Side-chain substitutions in a nanobody designed against a DUF4936 protein

The starting design is a 117-residue nanobody modelled against a largely helical surface of a DUF4936 domain-containing protein from Burkholderiales.

Target sequence: MQMSQQWFIYYRIRAEDQAEVIQAVRAFQSALCERWPGLMAQVLRRADRQSELLTLMETYEFEPDRVADDPAWSAGGLPRDIEHAALTLAPWLQSARHTEEFVPCV

Starting binder: QVQLQESGGGLVQPGGSLRLSCAASGSIFSVKAMGWYRQAPGKQREPVAISINEDLTVYAEPVKGRFTISRDNAQNKVYLQMNSLKPEDTAVYYCWLANLGSLAYSWGQGTQVTVSS

In silico complex, binder last:
Amino acid sequence: MQMSQQWFIYYRIRAEDQAEVIQAVRAFQSALCERWPGLMAQVLRRADRQSELLTLMETYEFEPDRVADDPAWSAGGLPRDIEHAALTLAPWLQSARHTEEFVPCV
Amino acid sequence: QVQLQESGGGLVQPGGSLRLSCAASGSIFSVKAMGWYRQAPGKQREPVAISINEDLTVYAEPVKGRFTISRDNAQNKVYLQMNSLKPEDTAVYYCWLANLGSLAYSWGQGTQVTVSS
């Protein structure tokens, strides 16, 4: 098994919008997983205290074998689809979306 | 500037159907996402159905299986077919367009949909 590629995307939203934003993220993550079979996706919230702003994190993970079959998994297609789907969040965003890429240690 | 014009809203009985239309005009890039948001009384505006591209469409969970988005890229139009309507679908429905190159977006003025006996 080759190493998984993992992306972590985080940003701030208003606490009052939490339920709506999480529902919207799960909706586009579900659609992404249907379009990209084998994609694993989650949304997480940083544990904050007494803040008007919350940090959400989207996670995306897939096996490297997908790249061998279709290079769009790592360049162009999937990253573009994630970025474009996230435009549905624009009315709620309080910060830029920050992307971090990780791979397993070898 | 992009201008969006909605049509097709109205009053319908539960279980009925409506078809919303939206025409986009103005400075439109060749690549765009289009779709629909709604805002019920006392609630925040929420996405309903968004066509990101020909291969990626996002539906809100409450409308999956009942609503279908389609688009006519040649005419810069997007449609929302709403079937099996329920009272909780009552809202102002807004057309939405995002220019994917600039990451900018625009709203329509909204069209009222009311589902009531």

Numbering runs sequentially along each chain, not by an antibody scheme. Target residues are always labelled as such; all others are the binder's. In CDR2, I50, I52, L56 and V58 rest against target A27, F28, A31, L32, D81, H84, A85 and T88. N53 hydrogen-bonds to target D81, and D55 forms a salt bridge with target R35. CDR3 lies along target H84, L87 and A90. The framework also takes part, notably through a hydrogen bond from Y37 to the backbone of target T88.

Nothing here is measured: the structures are predicted, and each outcome comes from comparing computed interfaces. Every trial alters the template, meaning the best design so far.

Problem. Does predicted binding survive L103W intact?

Solution. No, it is predicted to weaken sharply. In CDR3, L103 rests against target L87. With tryptophan, the binder cannot be placed reliably. The larger ring may be hard to accommodate in this template, but there are no dependable contacts to confirm that.

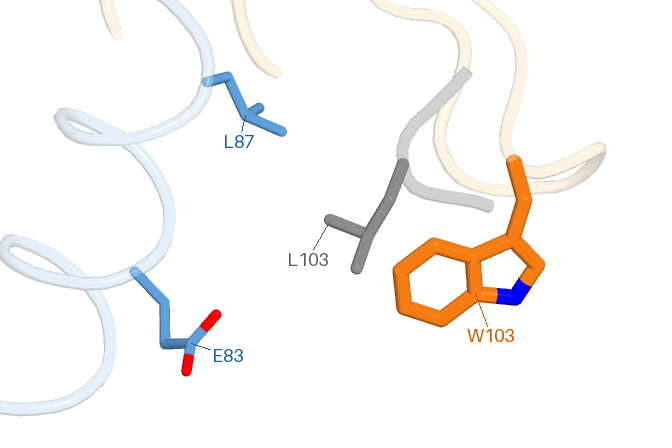
L103W beside target E83 and L87, with the old side chain gray, the new one orange and target residues blue. Throughout, dashed lines are the polar contacts of just the one model drawn; only those that persist from model to model count as bonds in the text.

Problem. Would you expect N53W, L56M and Y59M together to destabilise the complex?

Solution. Yes, severe destabilisation is predicted. In the template's CDR2, N53 bonds to target D81, L56 lies against target A31, L32 and D81, and Y59 grazes target A27. The variant has no trustworthy docked structure, and the blame cannot be divided among its substitutions.

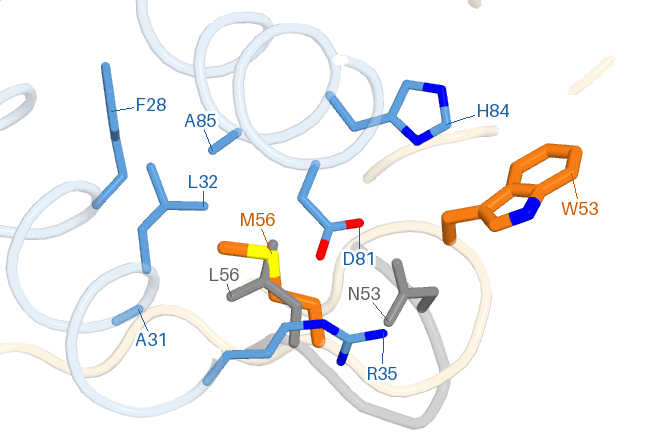
L56M and N53W near target A31, L32, R35, D81 and H84.

Problem. Is predicted binding gained or reduced with I52V?

Solution. Gained, in the model, and V52 enters the template. Valine is one carbon smaller yet keeps this CDR2 position's contacts with target H84 and A85. Elsewhere, N53 adds a hydrogen bond to target H84, while salt bridges join D55 to target R80 and framework K64 to target E34. The trimmed side chain may let these polar groups settle closer.

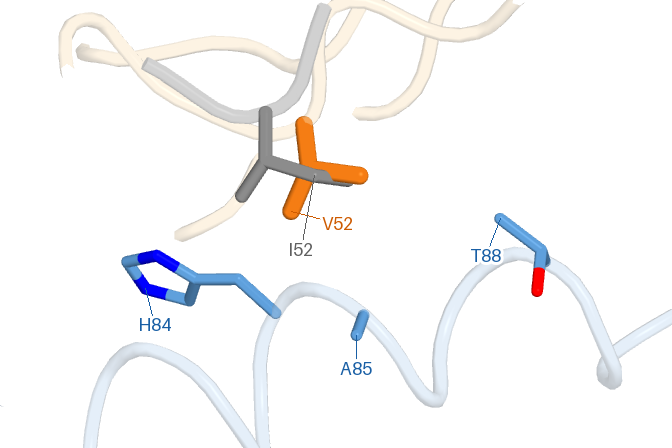
I52V with target H84, A85 and T88.

Problem. What happens to binding in the L56F variant?

Solution. It is predicted to fall steeply. Phenylalanine keeps leucine's partners and also reaches target R35 and A85. D55 trades packing against target R35 for a backbone hydrogen bond and loses its bridge to target R80, while N53 loses its bond to target H84. The ring's bulk seems to disturb the polar network next door.

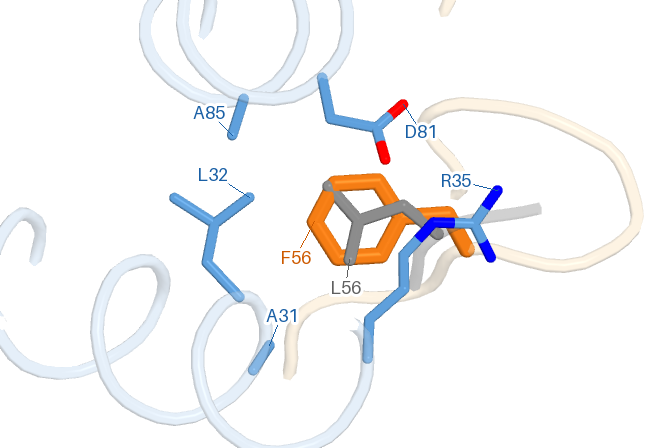
L56F among target A31, L32, R35, D81 and A85.

Problem. Does the variant with N53S and L103W show enhanced predicted affinity over the template?

Solution. No, computed affinity is greatly diminished. In the template, N53 bonds to target D81 and H84, and L103 only brushes target L87. The variant finds no convincing placement, so its contacts offer no explanation.

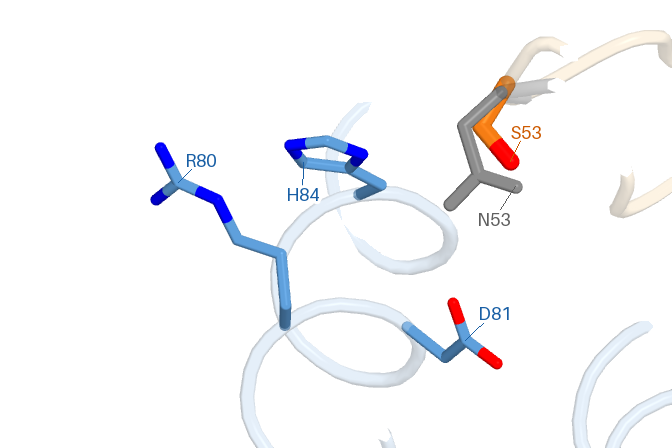
N53S near target R80, D81 and H84.

Problem. Is the binder expected to bind better with I50H, V58I and Y105V?

Solution. Yes, better binding is predicted, and all three join the template. In CDR2, H50 meets target T88 as isoleucine did, while I58 keeps target A27 and F28 and adds target A31 and A85. In CDR3, V105 gives up tyrosine's contact with target A90, and L100 leaves target L87. Fuller hydrophobic packing at 58 is a plausible benefit, but no substitution is isolated here.

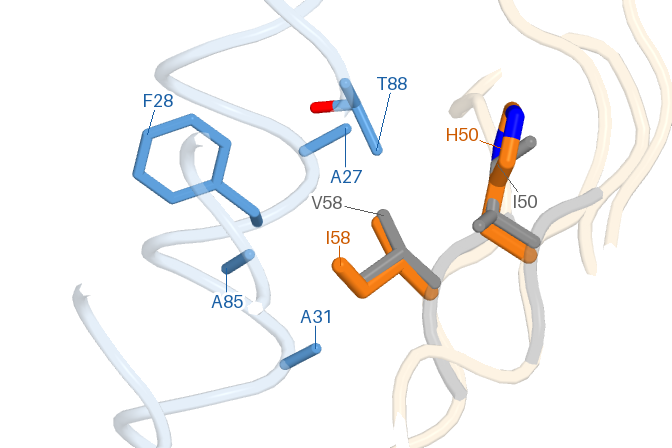
V58I and I50H with target A27, F28, A31, A85 and T88.

Problem. Does modelled binding come through L56I intact?

Solution. No, it is predicted to be much weaker. Isoleucine keeps target D81 but exchanges target A31 and L32 for target R35. I58 also loses target A31, and the K64 salt bridge breaks, although Y37 gains packing. Branching nearer the backbone probably fits this hydrophobic patch less well than leucine's shape.

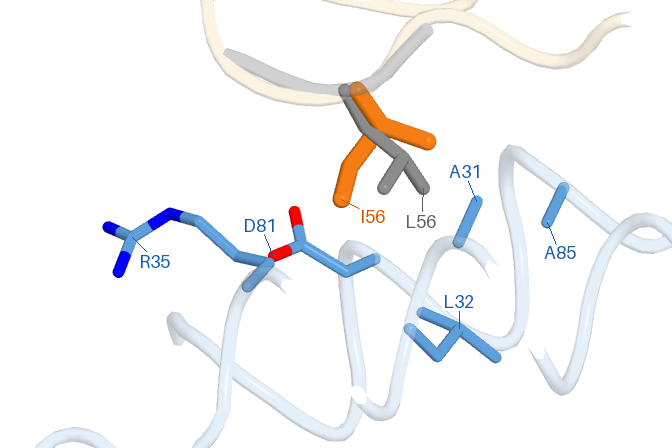
L56I among target A31, L32, R35, D81 and A85.

Problem. Would you expect H50M, T57W and I58F to destabilise the complex?

Solution. Yes, the computed complex is far less stable. In the template's CDR2, H50 touches target T88, T57 skims target A31, and I58 covers the patch around target F28. No reliable arrangement emerges for the variant. Two new aromatic rings might crowd the helices, but that is conjecture.

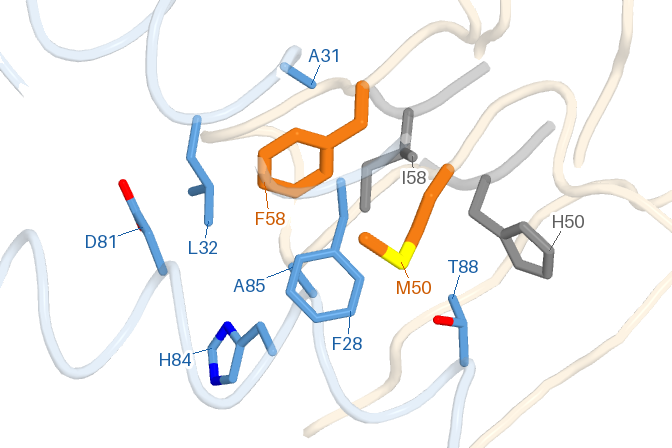
I58F and H50M near target F28, A31, H84, A85 and T88.

Problem. Is predicted binding gained or reduced with N53S alone?

Solution. Heavily reduced, in the model. Asparagine's hydrogen bonds to target D81 and H84 give way to glancing contact. D55 stops packing against target R35, and L56 against target L32. Serine is polar too, but probably too short to span both partners.

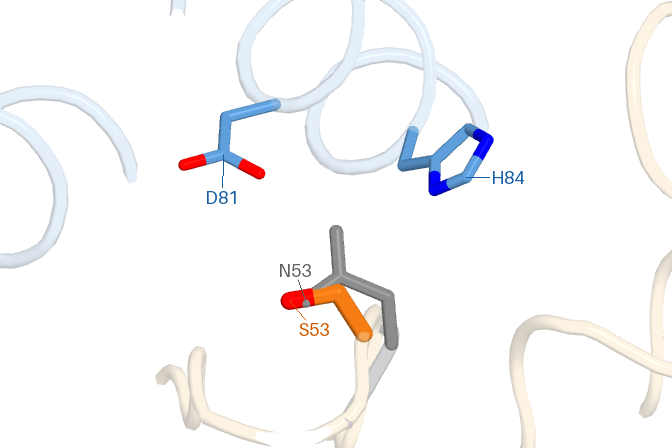
N53S with target D81 and H84.

Problem. What happens to binding in the N53D variant?

Solution. It is expected to drop a long way. Aspartate retains the hydrogen bond to target H84 but puts a negative charge beside target D81, where asparagine could donate a hydrogen bond. Repulsion is the likely cost. D55 and L56 lose packing, and gains at Y37 and A98 do not compensate.

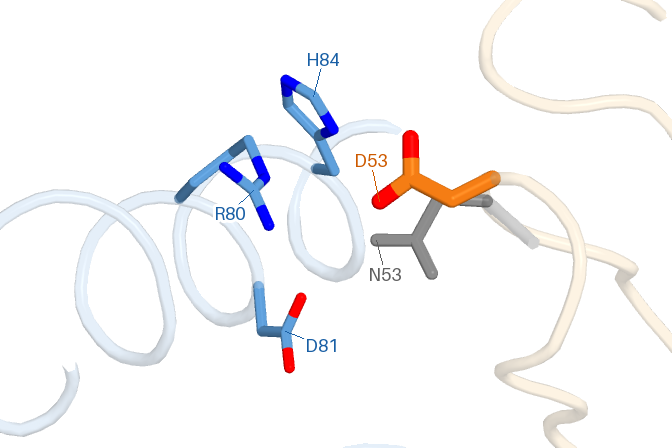
N53D near target R80, D81 and H84.

Problem. Does L103M enhance predicted affinity over the template?

Solution. No, computed affinity is comparable, so leucine stays. L103 has no consistent target partner in this template. Flexible methionine reaches target L87, and Y37 gains target P91, but L56 loses target L32 and I58 loses target A31. These changes may simply cancel.

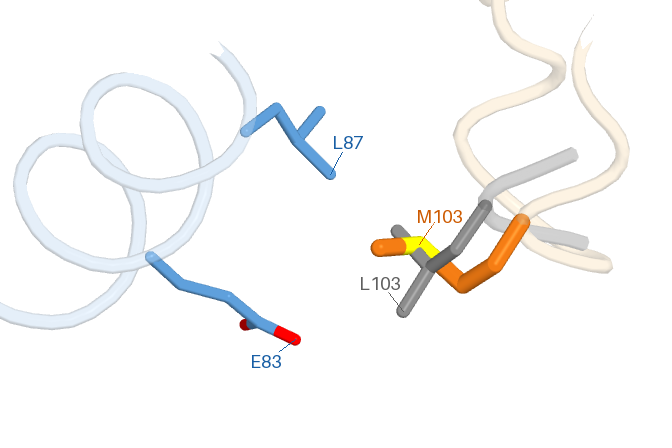
L103M beside target E83 and L87.

Problem. Is the binder expected to bind better with L100N and L103R?

Solution. No, the prediction is far worse. N100 loses leucine's contact with target H84, and R103 merely grazes target L93. Packing at D55 and L56 also thins. This stretch of CDR3 may prefer hydrophobic side chains, though either substitution could be responsible.

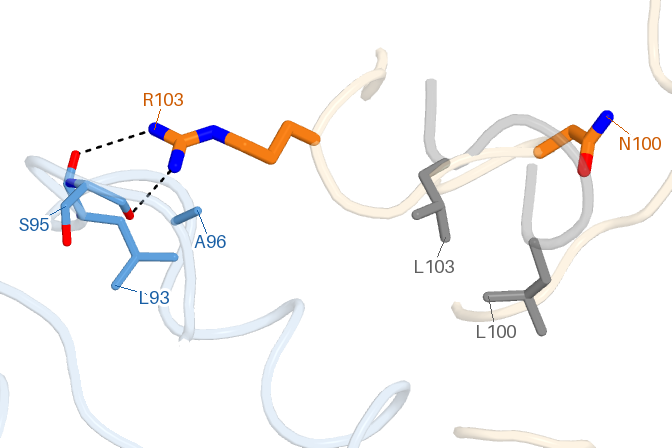
L103R and L100N near target L93, S95 and A96, with the old binder overlaid on the new pose.

Problem. Does predicted binding survive H50I and I58V intact?

Solution. No, it weakens greatly in the model. These reversions leave V105 in place. Position 50 still meets target T88, while V58 keeps target A27, F28 and A31 but misses target A85. H50 and I58 therefore appear to matter as a pair, with their separate shares unknown.

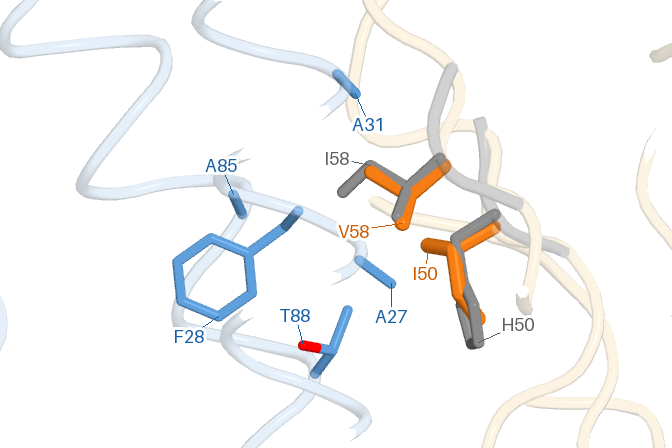
I58V and H50I with target A27, F28, A31, A85 and T88.

Problem. Would you expect L100Y and L103W to destabilise the complex?

Solution. No, the complex is predicted to be stabilised, and both enter the template. Y100 keeps target H84 and adds target L87. Where leucine had no steady partner, W103 spreads across target A86, L87, A90, L93 and R97, a mostly nonpolar surface suited to a broad ring. L103W fared badly twice before, so its fit probably depends on Y100, the intervening template changes, or both.

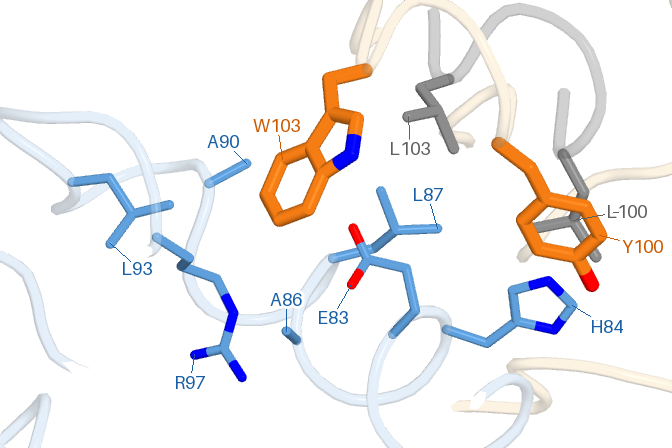
L103W and L100Y with target H84, A86, L87, A90, L93 and R97.

Problem. Is predicted binding gained or reduced with N99Y?

Solution. Strongly reduced, by this prediction. In CDR3, N99 lightly touches target L87, whereas tyrosine finds no lasting partner. A33 gains contact with target L87 as Y100 loses it, and D55 no longer packs against target R35. The harm looks indirect, perhaps through a shifted loop.

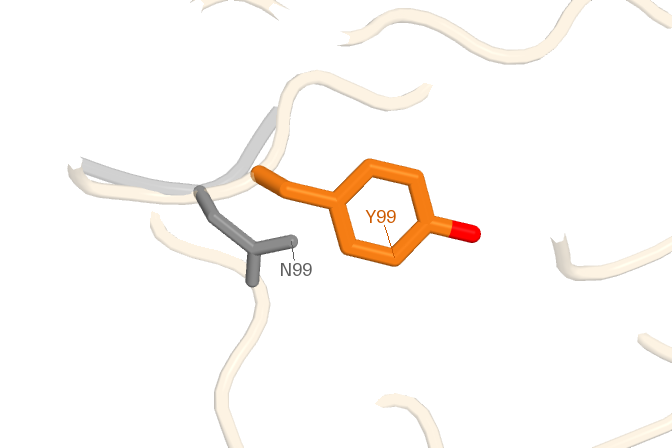
N99Y, with no target residue close enough to be drawn.

Problem. What happens to binding with N53S and Y100L?

Solution. It is predicted to go far down. L100 touches target H84 and L87 just as tyrosine does, but S53 loses the hydrogen bonds to target D81 and H84. Since N53S was costly alone, it could explain the decline, leaving the need for tyrosine unsettled.

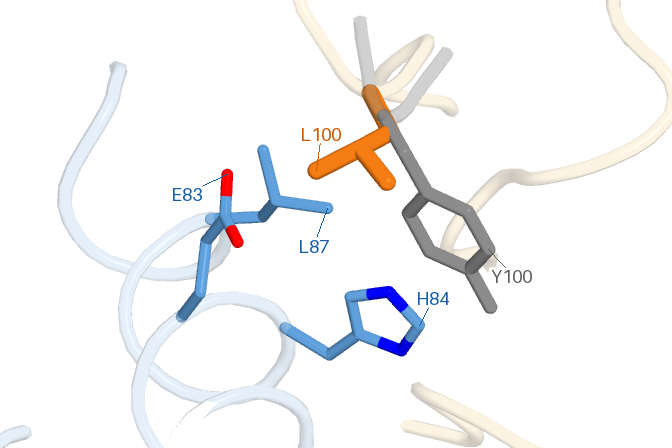
Y100L beside target E83, H84 and L87.

The best design overall carries I50H, I52V, V58I, L100Y, L103W and Y105V. It is predicted to bind far better than the start, and its interface is modelled with confidence.

Final binder: QVQLQESGGGLVQPGGSLRLSCAASGSIFSVKAMGWYRQAPGKQREPVAHSVNEDLTIYAEPVKGRFTISRDNAQNKVYLQMNSLKPEDTAVYYCWLANYGSWAVSWGQGTQVTVSS

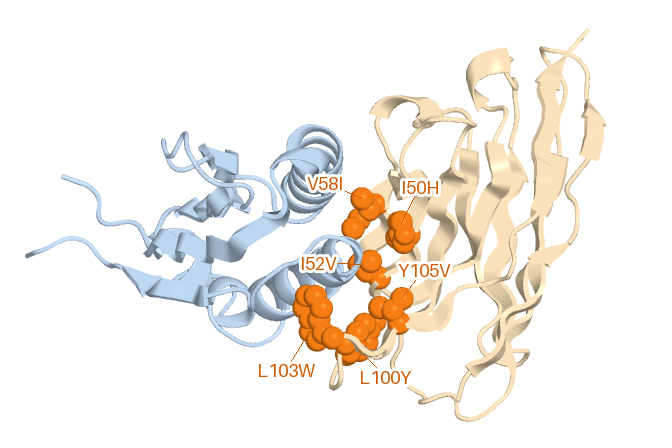
The final complex, with the target pale blue, the binder pale orange and side chains that differ from the start as orange spheres.

Against this target, the predictions favor a closely fitted CDR2. Position 53 prefers asparagine, bonding to target D81 and H84, while acidic E54 and D55 pair with target R80, and D55 also with target R35. Beside them, valine suits 52, leucine suits 56 against target A31 and L32, and H50 with I58 covers target T88 and the patch around target F28.

In CDR3, the predictions favor Y100 and W103 together on this background, covering the surface around target L87 alongside W96 and A98. Framework Y37, Q44, P47, K64 and W107 complete the interface but are untested. The predictions argue against serine or aspartate at 53, phenylalanine or isoleucine at 56, tyrosine at 99, and the polar pairing of N100 with R103.